Researcher: A tryptophan sits on one of the strands at this site, in a DUF4873 domain-containing protein from an Acidimicrobiia bacterium. Our binder is a nanobody, and both chains are numbered sequentially.

Target: MSYQGYVRVIGEGGNILDVVEASLGAIDHPGHRWGGTMIVWSGGALDGKTMMVDLEVPGSFRAPALILPGPVSGKQRQVSVLGSGDSPFGS

Starting nanobody: QVQLQESGGGLVQAGGSLRLSCAASGNKNALRSAGWYRQAPGKEREFVAAILPDDSTYYADSVKGRFTISRDNAKNTVYLQMNSLKPEDTAVYYCASKSTGYWGQGTQVTVSS

The two are predicted to dock like this:
Amino acid sequence: MSYQGYVRVIGEGGNILDVVEASLGAIDHPGHRWGGTMIVWSGGALDGKTMMVDLEVPGSFRAPALILPGPVSGKQRQVSVLGSGDSPFGS
Amino acid sequence: QVQLQESGGGLVQAGGSLRLSCAASGNKNALRSAGWYRQAPGKEREFVAAILPDDSTYYADSVKGRFTISRDNAKNTVYLQMNSLKPEDTAVYYCASKSTGYWGQGTQVTVSS
Repeated sequence: MSYQGYVRVIGEGGNILDVVEASLGAIDHPGHRWGGTMIVWSGGALDGKTMMVDLEVPGSFRAPALILPGPVSGKQRQVSVLGSGDSPFGS
Repeated sequence: QVQLQESGGGLVQAGGSLRLSCAASGNKNALRSAGWYRQAPGKEREFVAAILPDDSTYYADSVKGRFTISRDNAKNTVYLQMNSLKPEDTAVYYCASKSTGYWGQGTQVTVSS
């Protein structure tokens, strides 16, 4: 199961931090059943930070995830996503 | 190569309105996914609004109901209508092409009490 599209990134306190393109699916990682990548803006709130967020896939529940900095490529940066609990796509 | 030009900033009294514009050049599709961000002195740049290719719009909670993002594809331009302005809206406002990752240079909005 996989999801390609936009997600809302929700911060502590329930506010929207950004709306970004994500590639999510099942992963083989200790403690995490789903994850993937997001494309973020250089200089934005998500750039260069390891942090816990909630991700909202359209039409689904908000799911907790750890996001981690990835390599810089031009104006956009790739961010790794390690999801917690049930995947919010493909149920 | 994409260039984004913001305009429409200025000084306005609290309760007033401003309309920001962001015109893109160099790529007709640059603003198919676009956003507005702002940065106040001493603070991190924060999300304000986004418009997606299907015309869906999203807003930060602090501006919802007061600000409206819109797009004119014929003019390759995105707008931010800002109503009921408050002193805490004072910031440099940046347009972003979410499709390409380019930012504009920013336009200053100052809201006086």

How do they meet?

Modeller: That tryptophan, target W41, lies against the nanobody's Y37, K98 and W103. Binder F47 covers target residues I16 to V19, while K98 forms a salt bridge with target D18 and hydrogen-bonds to the V19 backbone. All structures and effects on binding here are computed, so treat them as plausible guesses, not measurements.

Researcher: The first candidate is L52→S/Y59→K, in CDR2. L52 rests on target Y6 and V19, and Y59 grazes target I16.

Modeller: Predicted binding is reduced, and no reliable pose emerges. Serine may leave that hydrophobic patch uncovered, though either edit could be responsible.

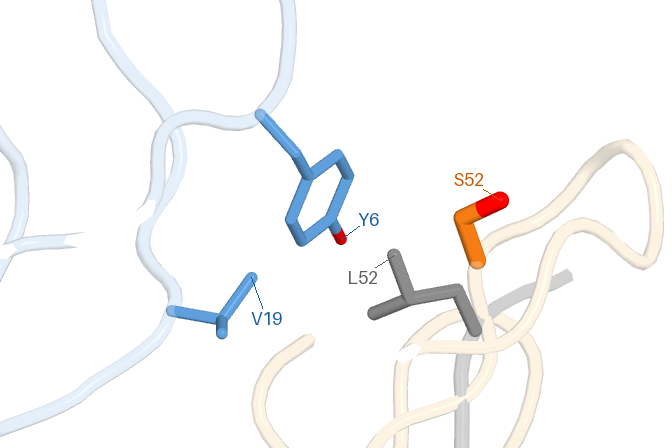
L52→S beside Y6 and V19, with the old side chain gray, the new one orange and target residues blue. In every panel, a dashed line is a polar contact in that particular model; only those that persist from model to model count as bonds in the text.

Researcher: What about S33→W/Y102→A? S33, in CDR1, hydrogen-bonds to target Y6. Y102, in CDR3, leans on target K75.

Modeller: The modelled interface improves, making this the parent, the best design so far and the base for further edits. W33 spreads across target Y6, V19, V20 and E21. A102 only brushes target W41, which binder A96 now packs against. The broad indole plausibly outweighs lost polar contacts, including binder E44's salt bridge to target K49, but the edits' contributions can't be separated.

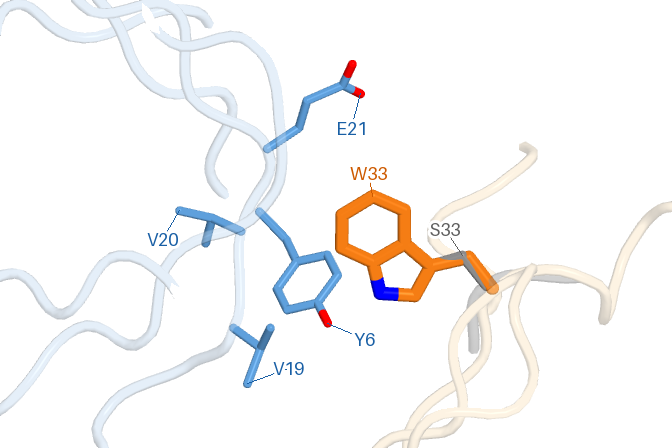
S33→W with target Y6, V19, V20 and E21.

Researcher: Then W33→R/G101→E? W33 has those four contacts, and G101, in CDR3, skims target W41, K75 and Q76.

Modeller: This pair is predicted to be damaging. R33 keeps target Y6 and forms a salt bridge with E21, while E101 contacts target K75 and hydrogen-bonds to Q76. Those polar gains may not repay uncovering the two valines.

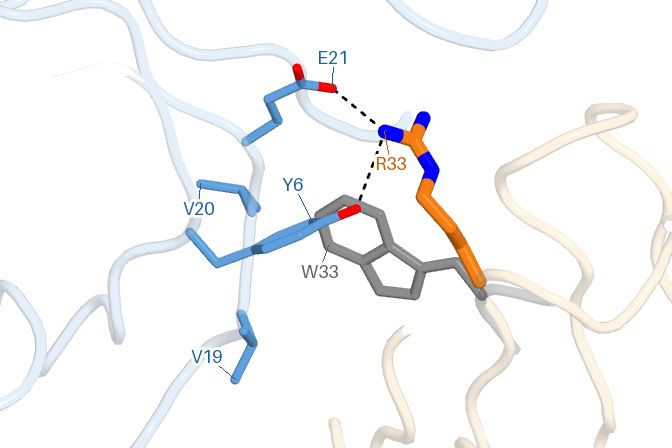
W33→R with target Y6, V19, V20 and E21.

Researcher: And L52→R/A102→L? L52 covers target Y6 and V19, whereas A102 hardly reaches W41.

Modeller: The modelled interface deteriorates sharply, leaving no trustworthy pose. A charge on that hydrophobic patch is a plausible cause, though extra bulk at 102 could contribute.

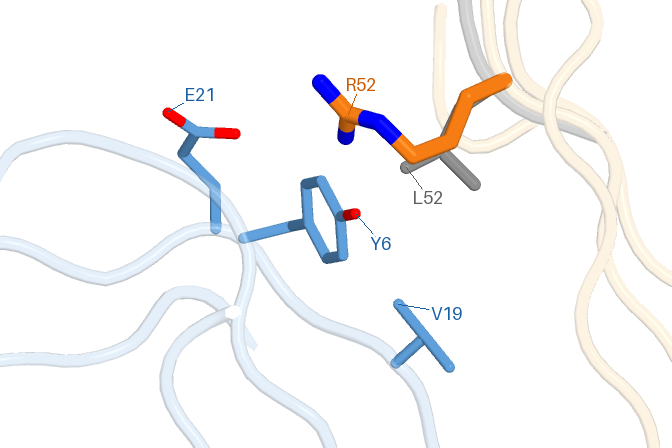
L52→R near target Y6, V19 and E21.

Researcher: How does D54→H/K98→H fare? D54, in CDR2, has no stable partner. K98, in CDR3, engages target D18, V19 and W41, and its backbone bonds to Q76.

Modeller: Predicted binding is greatly reduced, and the pose is uncertain. I suspect K98→H, since histidine is shorter and mostly neutral, a poor partner for target D18.

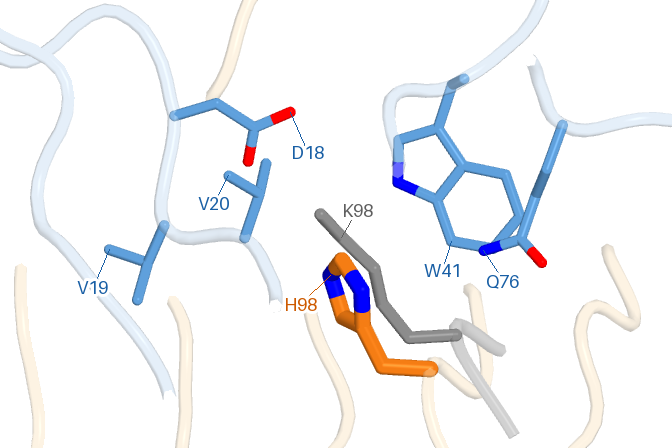
K98→H among target D18, V19, V20, W41 and Q76.

Researcher: Consider Y59→Q/S97→A. Y59 just reaches target I16, and S97, in CDR3, just reaches target W41.

Modeller: Together they are predicted to be very damaging, with no dependable pose. Such faint contacts don't explain it.

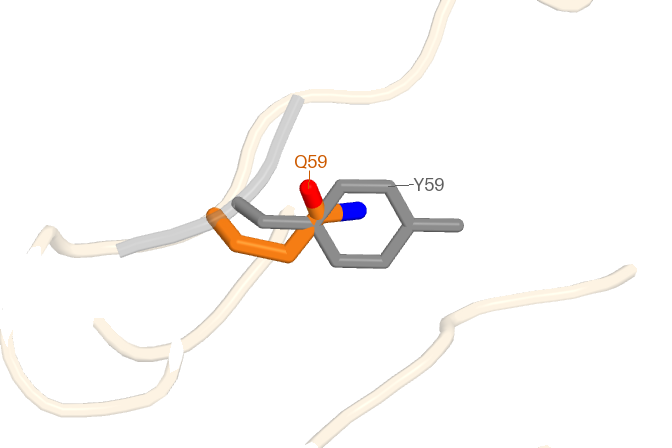
Y59→Q, with no target residue close enough to draw.

Researcher: Next is G101→P/A102→S. G101 lightly touches target W41, K75 and Q76, and A102 grazes W41.

Modeller: Predicted binding is improved, and both edits enter the parent. P101 packs against target W41 and Q76, while S102 only skims W41 and K75. Proline offers a nonpolar ring and may stiffen the loop, although serine could share the credit.

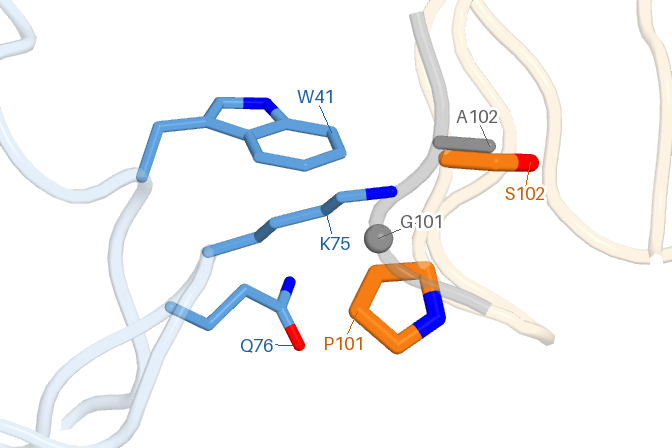
G101→P/A102→S beside target W41, K75 and Q76.

Researcher: What of L52→I/P101→G? L52 sits on target Y6 and V19, and P101 on W41 and Q76.

Modeller: The modelled interface deteriorates. I52 loses target V19 and G101 makes only glancing contacts, although K98 regains a backbone hydrogen bond to target Q76. Either loss of packing could matter.

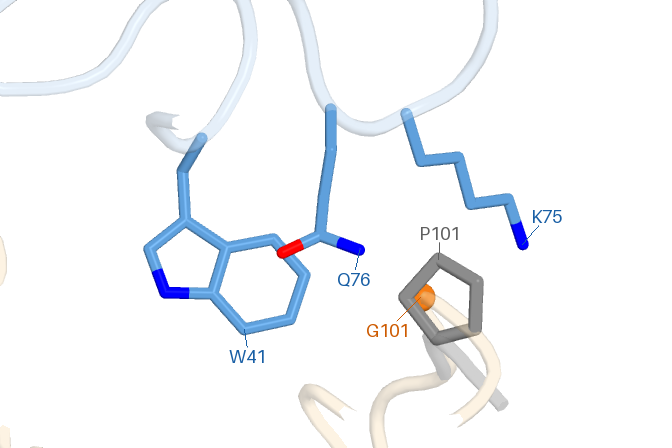
P101→G beside target W41, K75 and Q76.

Researcher: And Y58→H alone? This CDR2 tyrosine lies against target R8 and V19.

Modeller: It is predicted to be advantageous and joins the parent. H58 keeps both contacts and adds target Y6, so the smaller ring may fit better among the three.

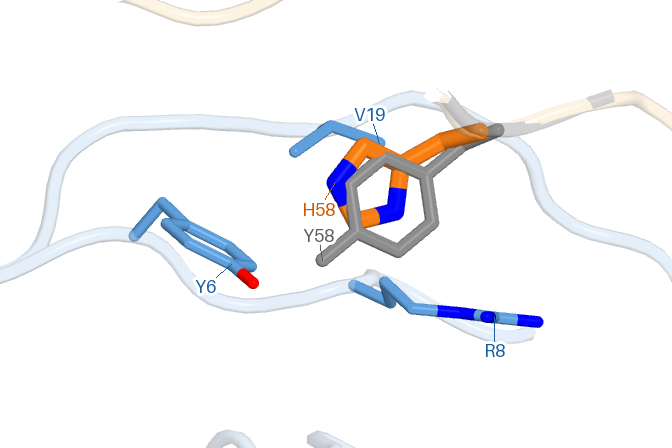
Y58→H with target Y6, R8 and V19.

Researcher: Take W33→I/L52→V. Both current residues cover target Y6 and V19, and W33 extends to V20 and E21.

Modeller: Predicted binding is strongly reduced. Each replacement reaches only target Y6, which H58 no longer packs against, though binder A50 picks up V19. Hydrophobic character apparently isn't enough without reach.

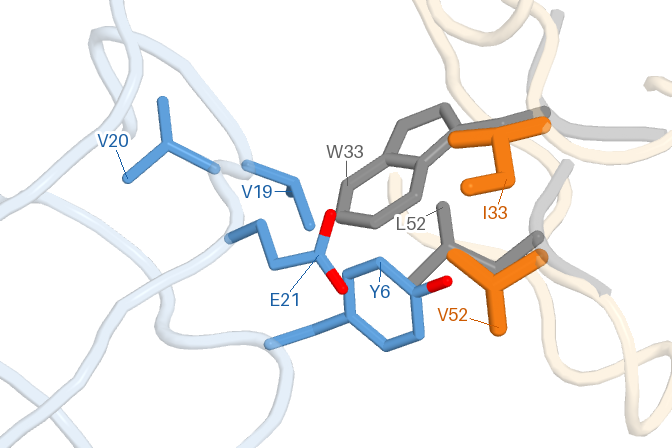
W33→I/L52→V with target Y6, V19, V20 and E21.

Researcher: What happens with D54→S? D54 now brushes target Y6.

Modeller: Predicted binding is essentially unchanged, and the parent stays. S54 has no lasting contact, suggesting this position contributes little.

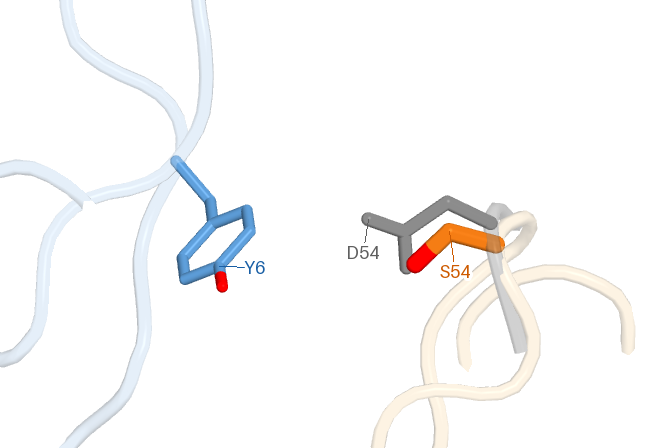
D54→S near target Y6.

Researcher: And W33→K/K98→I? W33 spans target Y6 and V19 to E21, while K98 holds D18, V19 and W41.

Modeller: The modelled interface deteriorates severely. K33 merely grazes target E21, and I98 grazes W41 and Q76. Binder E44 pairs with target K49 again, but that seems little compensation for losing both the indole's packing and the D18 salt bridge.

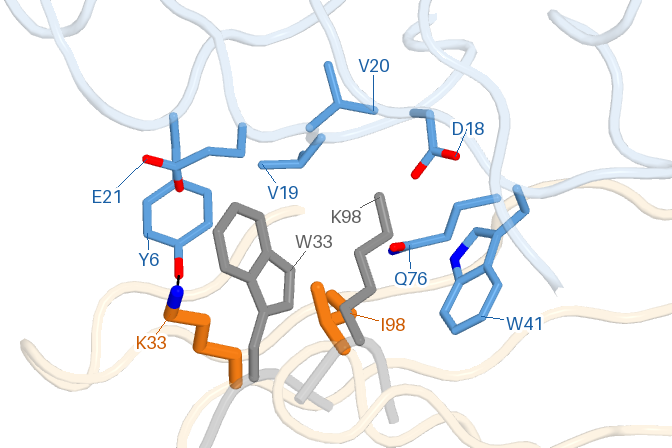
W33→K/K98→I with target Y6, D18, V19, E21 and W41.

Researcher: How about A96→R? This CDR3 alanine nestles against target W41.

Modeller: That is predicted to be highly damaging. R96 still touches W41, but K98 leaves target D18 and the V19 backbone for E21, and H58 loses target R8. The long side chain probably forces the interface to shift.

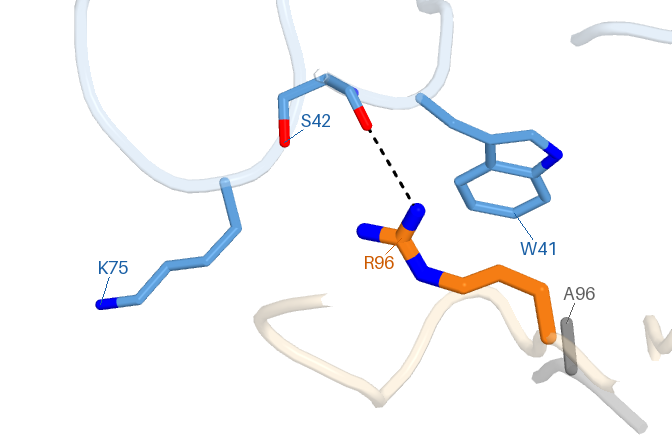
A96→R near target W41, S42 and K75.

Researcher: Then S97→G, where the serine scarcely meets target W41?

Modeller: Predicted binding is much reduced. G97 gains a backbone hydrogen bond to target K75, but K98 again swaps target D18 for E21, W33 loses V19 and H58 loses R8. Serine may hold CDR3 in shape, which could also explain the earlier candidate containing S97→A.

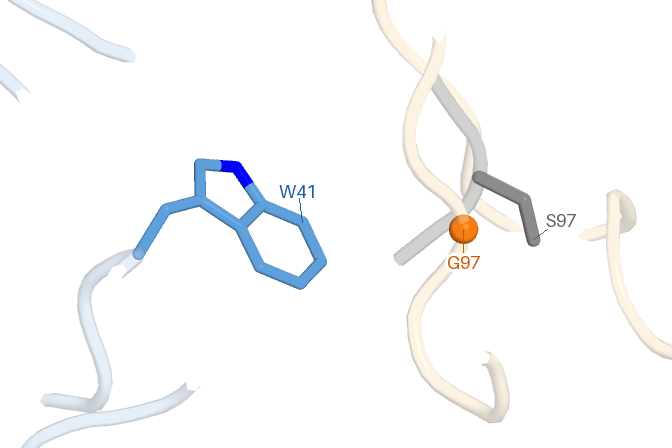
S97→G near target W41.

Researcher: What about D54→H/S56→N? Both CDR2 residues lightly touch target Y6.

Modeller: They are predicted to be tolerated, without displacing the parent. N56 packs against target Y6 and hydrogen-bonds to it, for no net gain, and H54 has no steady partner. That points further toward K98→H as the problem in the earlier pair.

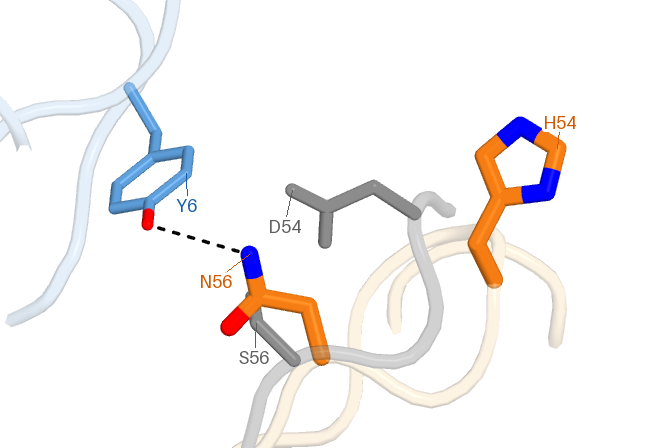
D54→H/S56→N near target Y6.

Researcher: And W33→F/A96→V? W33 covers target Y6, V19, V20 and E21, and A96 abuts W41.

Modeller: The modelled interface deteriorates markedly. F33 keeps only target Y6 and V19. V96 still meets target W41, but binder Y37 loses both its packing and its hydrogen bond there. Valine may crowd Y37 away, and the smaller ring at 33 may add to the loss.

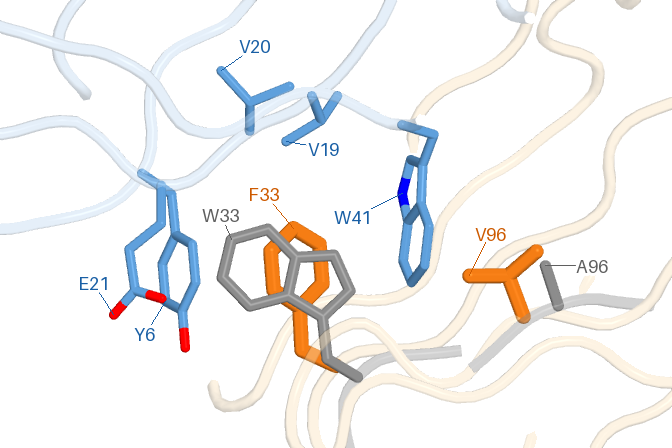
W33→F/A96→V with target Y6, V19, V20, E21 and W41.

Researcher: What does L52→I do by itself, given leucine's contacts with target Y6 and V19?

Modeller: Predicted binding is about unchanged, so the parent keeps leucine. I52 retains only Y6, which apparently suffices. This implicates P101→G in the earlier pair, although that parent lacked H58.

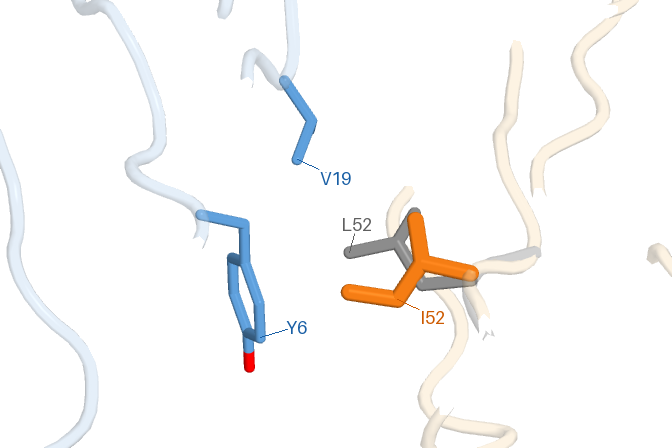
L52→I beside target Y6 and V19.

Researcher: And Y59→V, where the tyrosine only skirts target I16?

Modeller: It is predicted to be tolerated but isn't carried forward. V59 grazes I16 too, H58 trades packing on target R8 for a hydrogen bond, and P101 reaches target K75. Position 59 seems peripheral.

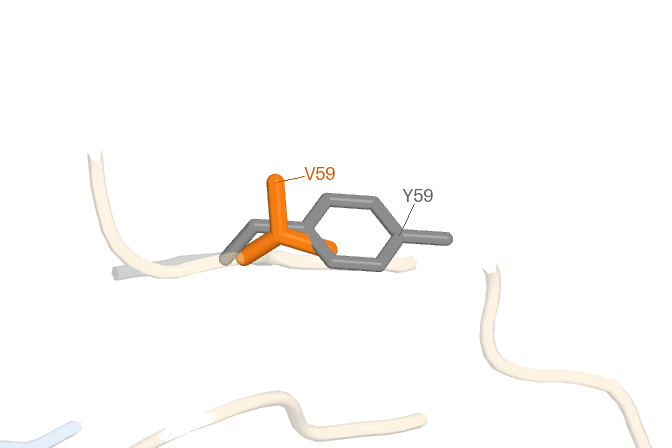
Y59→V, with no target residue near enough to show.

Researcher: Which design comes out best overall?

Modeller: The one carrying S33→W/Y58→H/G101→P/Y102→S. Its predicted binding is greatly improved over the start, and its interface is modelled with confidence.

Final nanobody: QVQLQESGGGLVQAGGSLRLSCAASGNKNALRWAGWYRQAPGKEREFVAAILPDDSTHYADSVKGRFTISRDNAKNTVYLQMNSLKPEDTAVYYCASKSTPSWGQGTQVTVSS

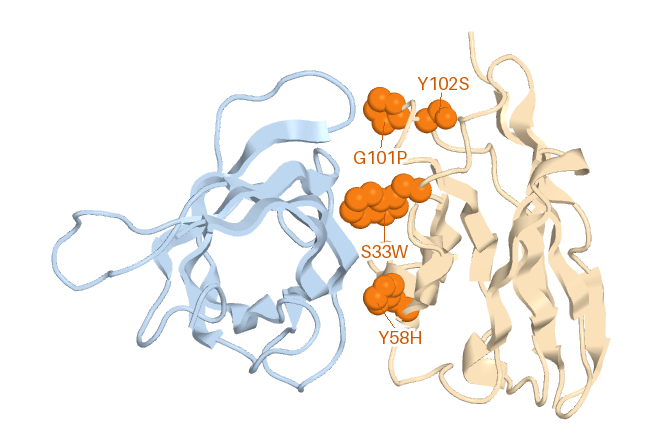
The final complex, with the target pale blue, the binder pale orange and side chains that differ from the start as orange spheres.

Researcher: So what does this target want from a binder?

Modeller: The predictions favor covering two patches. Over target Y6 and V19, they favor a broad tryptophan at binder position 33, leucine or isoleucine at 52, and histidine over tyrosine at 58. Around target W41, they favor a small alanine at 96 and proline at 101, beside framework Y37 and W103. Between the patches, K98 pairs with target D18, apparently supported by S97, and F47 covers target I16 to V19. Those framework residues were never edited, so their role is inferred from contacts.

Positions 54, 56 and 59 appear to allow some variation. The predictions argue against smaller or charged residues at 33, polar ones at 52, bulk at 96, and replacing S97 or K98, though much of that evidence comes from paired edits. New salt bridges to target E21 or K49 never compensate in these models when the central contacts are lost.